Researcher: The target is a low molecular weight protein-tyrosine-phosphatase from Clostridium: MVRVLFVCLGNICRSPMAEFLLKHLAKERGCDDQLIIDSAATSREEIGNPVHSGTVKKLAELHISCAGKRAAHITQCNWESYDYLLGMETSNLNNMTRILREADTKKMRRLLDFTKRPRDIADPWFTGDFEVTYNDIMEGCLAFLDDLEAKGLIQYKRKVQK

The starting design is a 79-residue minibinder: MRFKSEEDERLFYEAYAELRKSFGEEAAEEALREFEKDPDEGVLNAARFFYRVARDNWDKVPQKFREAAYLLLKRTLEQ

Predicted complex (target, then binder):
């Protein structure tokens, strides 16, 4: 069982998008029973609020529901139980080490560090551009799943058209 | 006023100017009151106020205000 926690500043735009996209991709590949996937925030400003309408709209275009998801702070999660703490940007990683008082960063990576072009994912709360953010998150989620499969941490049980 | 960097000061006054423009002098004075409540956390207090205004009035405020509010809050939370 691989346990993944996506982390961003507010837990309403980027990390919920990553959470539900990864859940969807895992189902398509027949490996969803091998993964525990959730998301959390490094700030408290949005705690209790629903997923941002821009993210809801992008997920709905793929017929993915995020109903019931509410923003949660990383300290409200059982963060120690996760194998991967995946930030959307470098500042998410820096904030995690400070907030959790955790100097060991072995579990902490950016989502796009799994791709051939490691980089930050822009916050659409700031940019207004949910499409660019979606494309980056999809690229990262696909690369992350393939990395887990290549390392033998999960097994694809279904053929998926690539 | 005490800012840890010129960028924080720039973002504060950008958000302040847009707030005054969009919501008038009383709103701008409220931002200053939030700033002045605490000599050590004044920037954070103001940033949270700007952020709440941007969030609650998303369609009524210019992108410049949303950007300044967001960046000031993010930088201040990370200090």
């Amino acid at each position: 069982m691989v346990r993944v926690l996506f982390v961003c500043l507010g837990n309403i735009c980027r990390s919920p998008m990553a959470e539900f996209l990864l859940k969807h991709l895992a189902k398509e590949r027949g490996c969803d029973d091998q993964l525990i996937i959730d998301s959390a925030a490094t700030s408290r400003e949005e705690i209790g609020n629903p997923v941002h309408s821009g993210t809801v709209k992008k997920l709905a275009e793929l017929h993915i529901s995020c109903a019931g998801k509410r923003a949660a702070h990383i300290t409200q999660c059982n963060w120690e139980s996760y194998d991967y703490l995946l930030g959307m940007e470098t500042s998410n990683l820096n904030n995690m080490t400070r907030i959790l008082r955790e100097a060991d960063t072995k579990k902490m990576r950016r989502l796009l560090d799994f791709t051939k072009r490691p980089r930050d994912i822009a916050d659409p709360w700031f940019t207004g551009d949910f499409e660019v953010t979606y494309n980056d998150i999809m690229e990262g989620c696909l690369a992350f799943l393939d990395d887990l499969e290549a390392k033998g941490l999960i097994q694809y049980k279904r053929k998926v058209q690539k | 006023m005490r800012f840890k960097s010129e960028e924080d000061e720039r973002l504060f006054y950008e958000a302040y100017a847009e707030l005054r423009k969009s919501f008038g002098e009383e709103a701008a004075e409220e931002a200053l009151r939030e700033f002045e409540k605490d000599p050590d956390e004044g920037v954070l207090n103001a940033a949270r106020f700007f952020y709440r205004v941007a969030r609650d009035n998303w369609d009524k405020v210019p992108q410049k205000f949303r950007e300044a509010a967001y960046l000031l809050l993010k930088r201040t939370l990370e200090q």

How does it sit?

Modeller: Every structure and binding effect here is predicted by computation, not measured. The binder docks through helices 3 and 4 and the tail that follows. Helix 3 faces the target's acidic E45 and E46 and reaches its W125. Helix 4 lies across the target's L9, D123, W125 and F126, while the tail meets its S91 and R98.

Researcher: The first round is R66->W, on the binder's helix 4, where the arginine only grazes the target's W125. What happens?

Modeller: The modelled interaction gets weaker, and no reliable pose emerges. Tryptophan may be too bulky for this edge, though there are no new contacts to judge by.

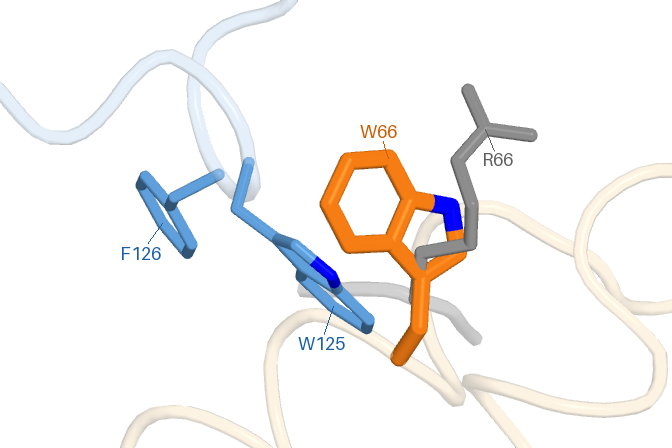
R66->W near the target's W125 and F126, with the old side chain gray, the new one orange and target residues blue. Throughout, dashed lines are the polar contacts of just the one model drawn; the text counts only contacts that most of the models share.

Researcher: Next door, the binder's E67 rests against the target's F126. What about E67->K?

Modeller: The predicted interaction becomes far stronger, making this the incumbent. Lysine touches the same ring, so the contacts don't explain the gain. Removing a negative charge may help against a site with several acidic residues.

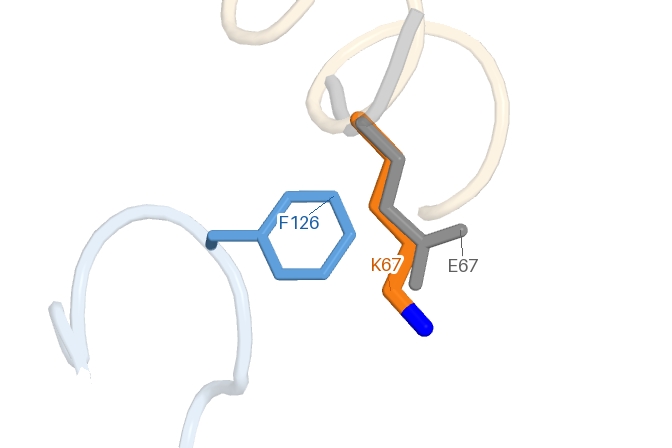
E67->K beside the target's F126.

Researcher: The binder's Y70, on helix 4, nestles among the target's L9, D123, W125 and F126 and hydrogen bonds to D123. What does Y70->H do?

Modeller: It greatly weakens the modelled interaction, leaving no dependable pose. Histidine's smaller ring probably cannot both fill the space and reach as far as the tyrosine hydroxyl.

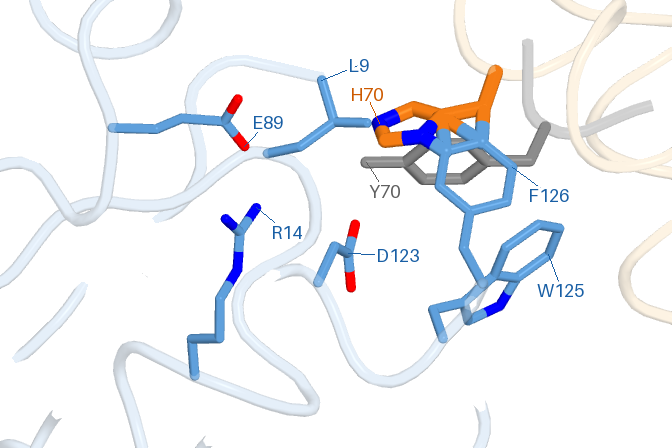
Y70->H among the target's L9, R14, E89, D123, W125 and F126.

Researcher: On helix 3, the binder's Y51 touches the target's E45, E46 and W125, hydrogen bonding to E46 and W125. And Y51->R?

Modeller: Predicted binding is far weaker, and the placement becomes uncertain. Arginine might seem suited to the glutamates, but it probably cannot replace a flat ring carrying a precisely placed hydroxyl.

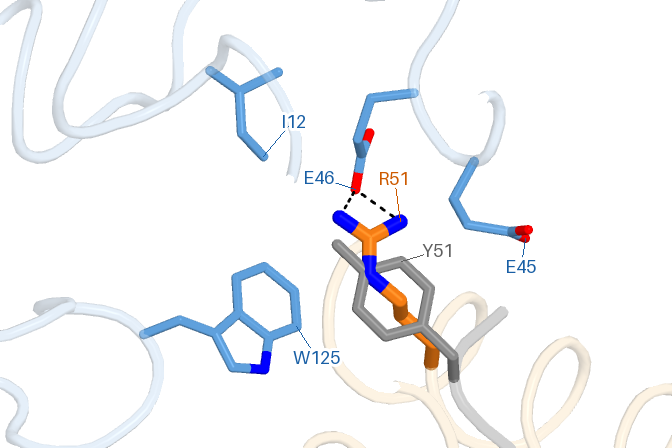
Y51->R with the target's I12, E45, E46 and W125.

Researcher: A turn earlier, the binder's R48 lies against the target's E45 and forms a salt bridge. How does R48->H fare?

Modeller: The modelled interaction weakens sharply, with no trustworthy pose. Histidine is shorter and mostly uncharged, so it likely gives up the salt bridge.

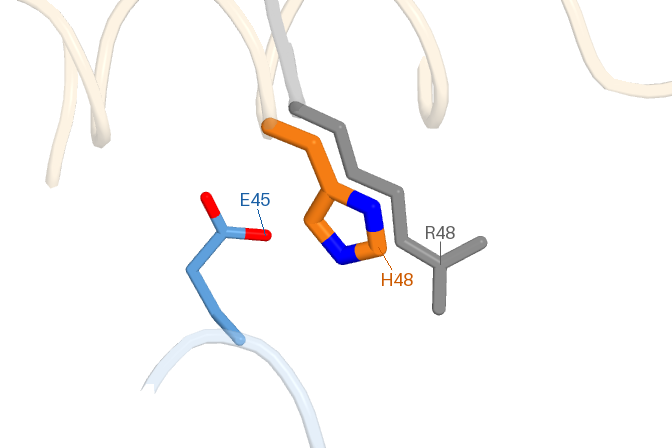
R48->H near the target's E45.

Researcher: In the tail loop, the binder's L77 hydrogen bonds through its backbone to the target's R98. What follows from L77->Q?

Modeller: A much weaker predicted interaction. Glutamine hydrogen bonds to the target's E45 instead, and the binder's E78 loses its bond to the target's S91. The binder's W58 gains contacts, but evidently too little to compensate. A polar side chain may draw the tail out of position.

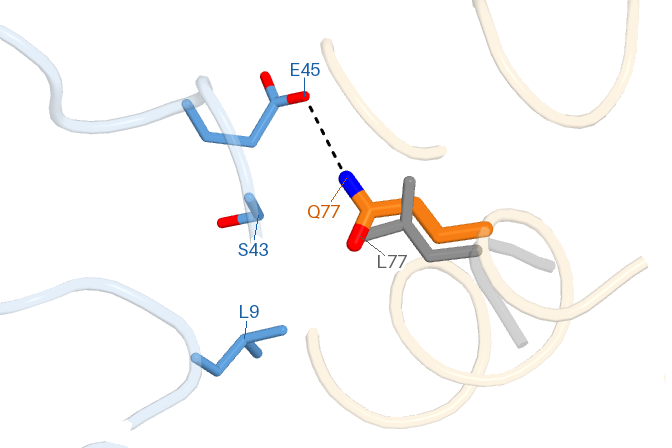
L77->Q with the target's L9, S43 and E45.

Researcher: Back to the binder's Y70, with its ring in the target's L9, W125 and F126 cluster and its hydroxyl on D123. What about Y70->F?

Modeller: The modelled interaction is much weaker. Phenylalanine keeps the same neighbours but loses the hydrogen bond. Since only the hydroxyl is removed, that group appears essential.

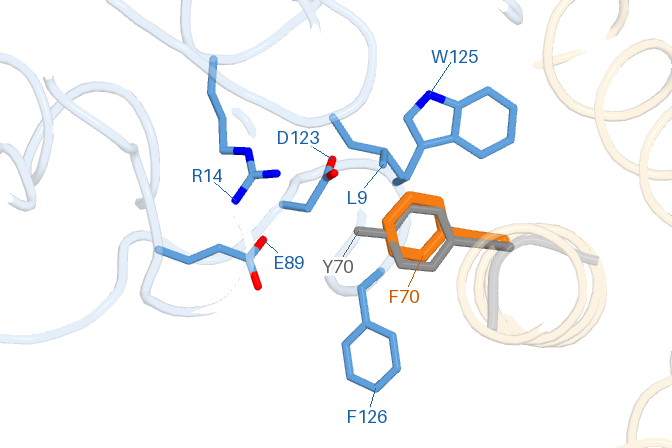
Y70->F among the target's L9, R14, E89, D123, W125 and F126.

Researcher: And L77->N, at the tail residue whose backbone meets the target's R98?

Modeller: Predicted binding falls steeply, and no convincing pose remains. Asparagine is close to leucine in size, so this and the glutamine result suggest that polarity is the trouble.

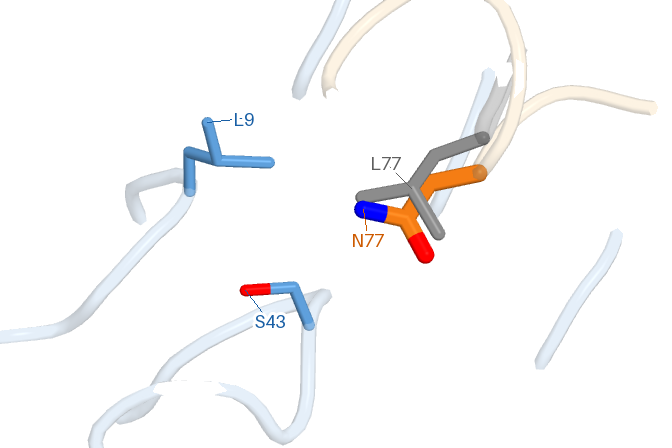
L77->N near the target's L9 and S43.

Researcher: The binder's L71, on helix 4, leans on the target's F126. Does L71->M change anything?

Modeller: The modelled interaction stays about the same. Methionine meets the same ring, so either greasy side chain seems adequate. The incumbent keeps leucine.

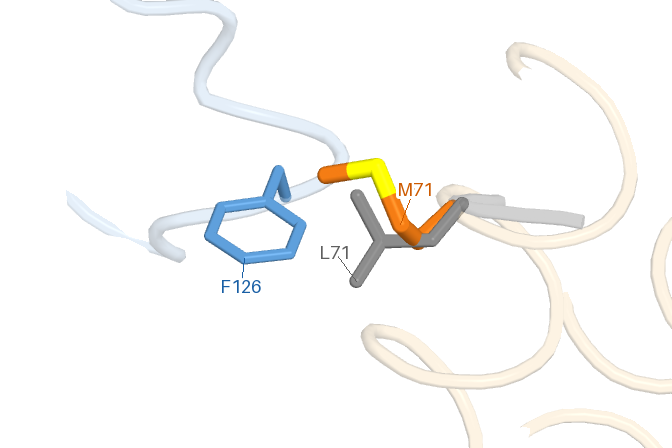
L71->M beside the target's F126.

Researcher: Further along that helix, the binder's L73 touches the target's E45. What about L73->R?

Modeller: That makes the predicted interaction far weaker, with no reliable docking. A salt bridge looks possible, but this spot may need compact nonpolar packing, and the binder's R48 already pairs with that glutamate.

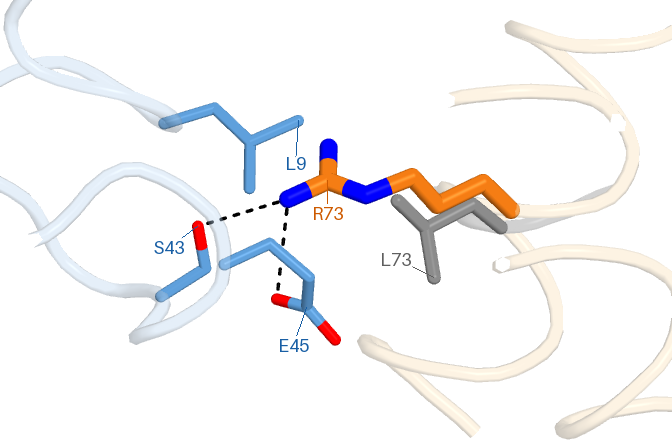
L73->R with the target's L9, S43 and E45.

Researcher: The binder's K74, also on helix 4, forms a salt bridge with the target's E89. What does K74->D do?

Modeller: The modelled interaction gets stronger, and this joins E67->K in the incumbent. Aspartate touches the target's L9, hydrogen bonds to its S91 and N95, and reaches N95 through the backbone too. These bonds seem to outweigh the like charge of E89 nearby.

The wider interface shifts as well. The binder's R52 pairs with the target's E45, and its W58 and Q63 bond to the target's backbone at W125 and F126. Meanwhile the binder's R55 loses a salt bridge, and its L71 and L73 lose contact.

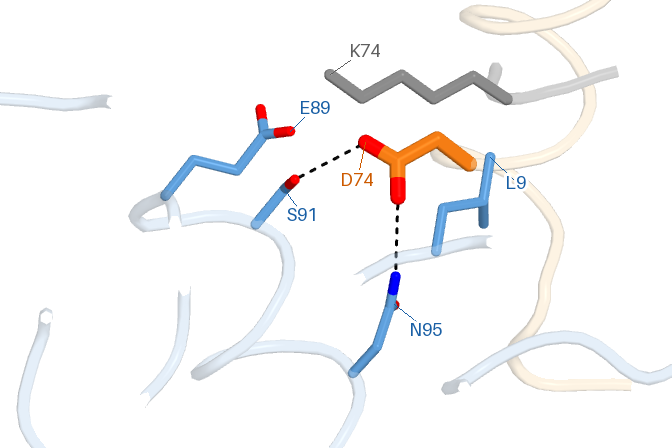
K74->D with the target's L9, E89, S91 and N95.

Researcher: On helix 3, the binder's A54 sits against the target's W125. And A54->G?

Modeller: Predicted binding is essentially unchanged. Glycine hardly reaches the tryptophan, suggesting that the methyl contributes little. Alanine stays.

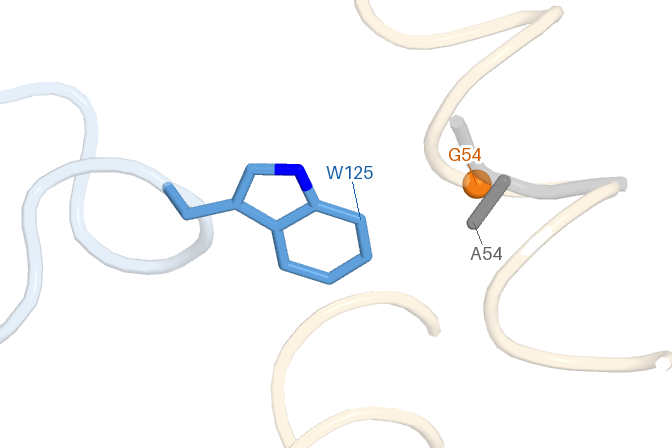
A54->G beside the target's W125.

Researcher: In this incumbent, the binder's L77 lies against the target's T42, S43 and N95. How does L77->V go?

Modeller: It strengthens the modelled interaction and is carried forward. Valine keeps those neighbours. Elsewhere the binder's Y51 bonds to the target's W125, its R55 regains the salt bridge to E46, and its W58 trades the target's H52 for G128, while the binder's R52 lets go of E45. A smaller side chain that remains nonpolar may let the helices settle better.

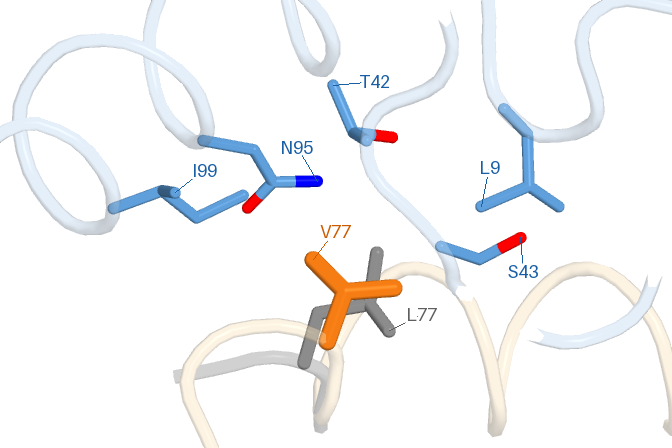
L77->V with the target's L9, T42, S43, N95 and I99.

Researcher: The binder's K67 still rests on the target's F126. What about K67->V?

Modeller: There is little change in the predicted interaction, so lysine remains. Valine touches the same ring without a charge, which suggests the earlier gain comes mainly from removing glutamate.

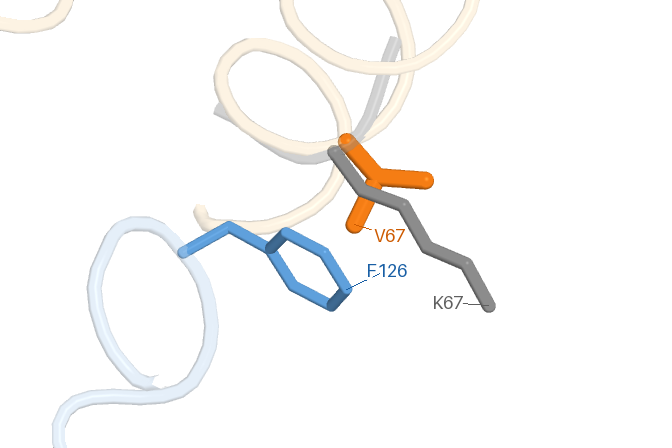
K67->V beside the target's F126.

Researcher: The binder's Y70 keeps its packing partners but now hydrogen bonds to the target's R14 and E89. What happens with Y70->M?

Modeller: The modelled interaction becomes far weaker. Methionine still meets the target's L9, W125 and F126, but loses the D123 contact and the hydrogen bonds. The binder's Y51 and R66 also lose hydrogen bonds, and new contacts elsewhere don't compensate. As with phenylalanine, nonpolar packing alone appears insufficient.

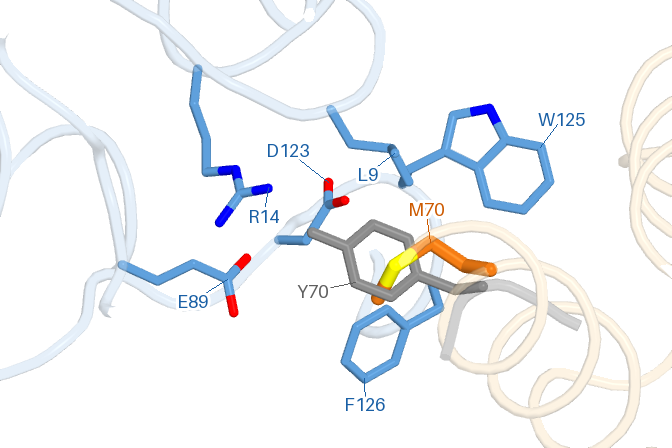
Y70->M among the target's L9, R14, E89, D123, W125 and F126.

Researcher: The binder's R66 now lies on the target's F126 and hydrogen bonds to its backbone. And R66->E?

Modeller: Predicted binding weakens. Glutamate keeps the packing but not the bond, and the binder's W58 loses its hold on the target's W125 backbone and G128. The binder's Q63 and Y70 gain bonds, apparently to little benefit. Glutamate cannot donate to a backbone carbonyl, and its charge may be unwelcome here.

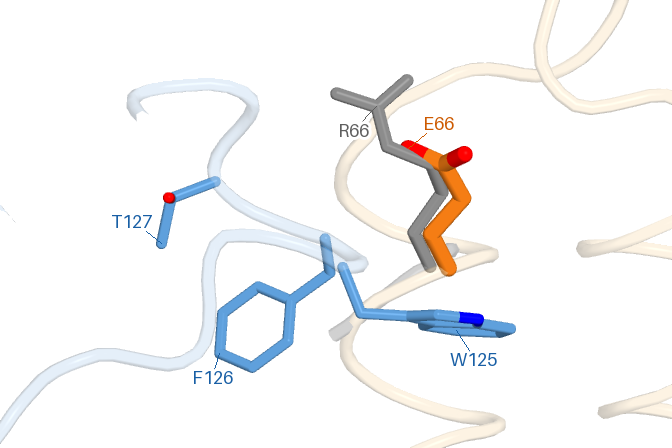
R66->E with the target's W125, F126 and T127.

Researcher: What about R48->W, replacing the binder arginine that pairs with the target's E45?

Modeller: The modelled interaction is far weaker, without a credible pose. Like histidine, tryptophan offers a ring where a long, positive side chain seems needed.

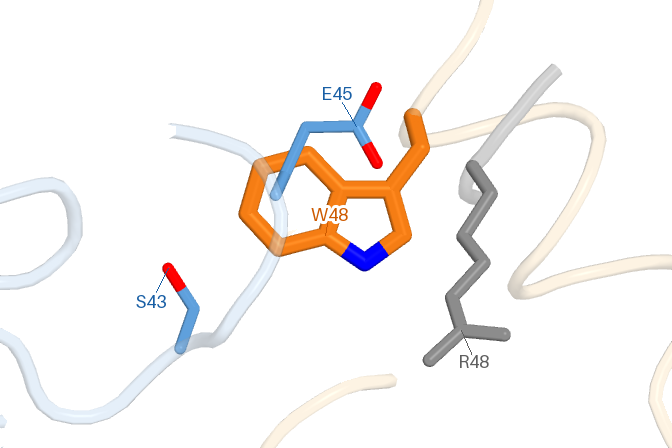
R48->W near the target's S43 and E45.

Researcher: The binder's Y51 touches the target's E45, E46 and W125, with hydrogen bonds to the latter pair. What does Y51->F do?

Modeller: Predicted binding drops a long way. The ring keeps its neighbours, but the hydrogen bonds disappear, pointing again to a tyrosine hydroxyl.

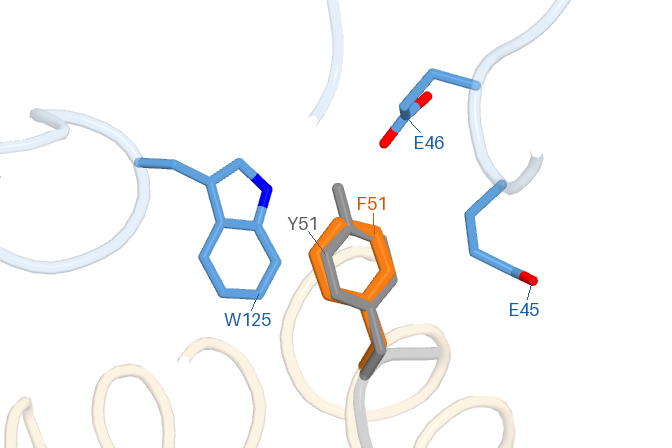
Y51->F with the target's E45, E46 and W125.

Researcher: Which design is best overall?

Modeller: The one carrying E67->K + K74->D + L77->V. Its modelled interaction is far stronger than the starting design's, and its interface is confidently predicted.

Its sequence is: MRFKSEEDERLFYEAYAELRKSFGEEAAEEALREFEKDPDEGVLNAARFFYRVARDNWDKVPQKFRKAAYLLLDRTVEQ

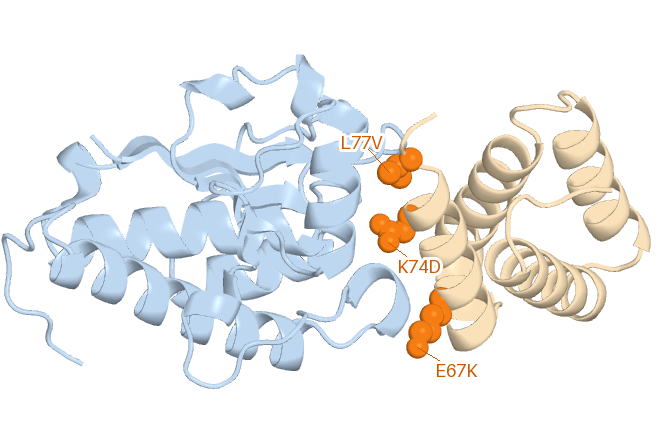
The final complex, with the target pale blue, the binder pale orange and side chains that differ from the start as orange spheres.

Researcher: What does this target want from a binder?

Modeller: The predictions favor tyrosines at binder positions 51 and 70, each supplying both a ring and a hydroxyl. Y51 links the target's E46 and W125, while Y70 fills the space by its L9, W125 and F126 and bonds to its R14 and E89. They also favor arginine at binder position 48 for the target's E45, and at 66 for the F126 backbone.

Toward the binder's tail, they favor leucine at 73, aspartate at 74 to bond with the target's S91 and N95, and a small nonpolar residue at 77 against its T42 and S43. Binder positions 54 and 71 tolerate the modest changes tried, and 67 accepts lysine or valine.

The predictions argue against removing either tyrosine hydroxyl, putting glutamate at 66 or 67, placing rings at 48 or 66, and using polar amides at 77. Charge matching alone is a poor guide: arginine at 51 or 73 weakens modelled binding despite the nearby glutamates, whereas aspartate at 74 strengthens it beside the target's E89.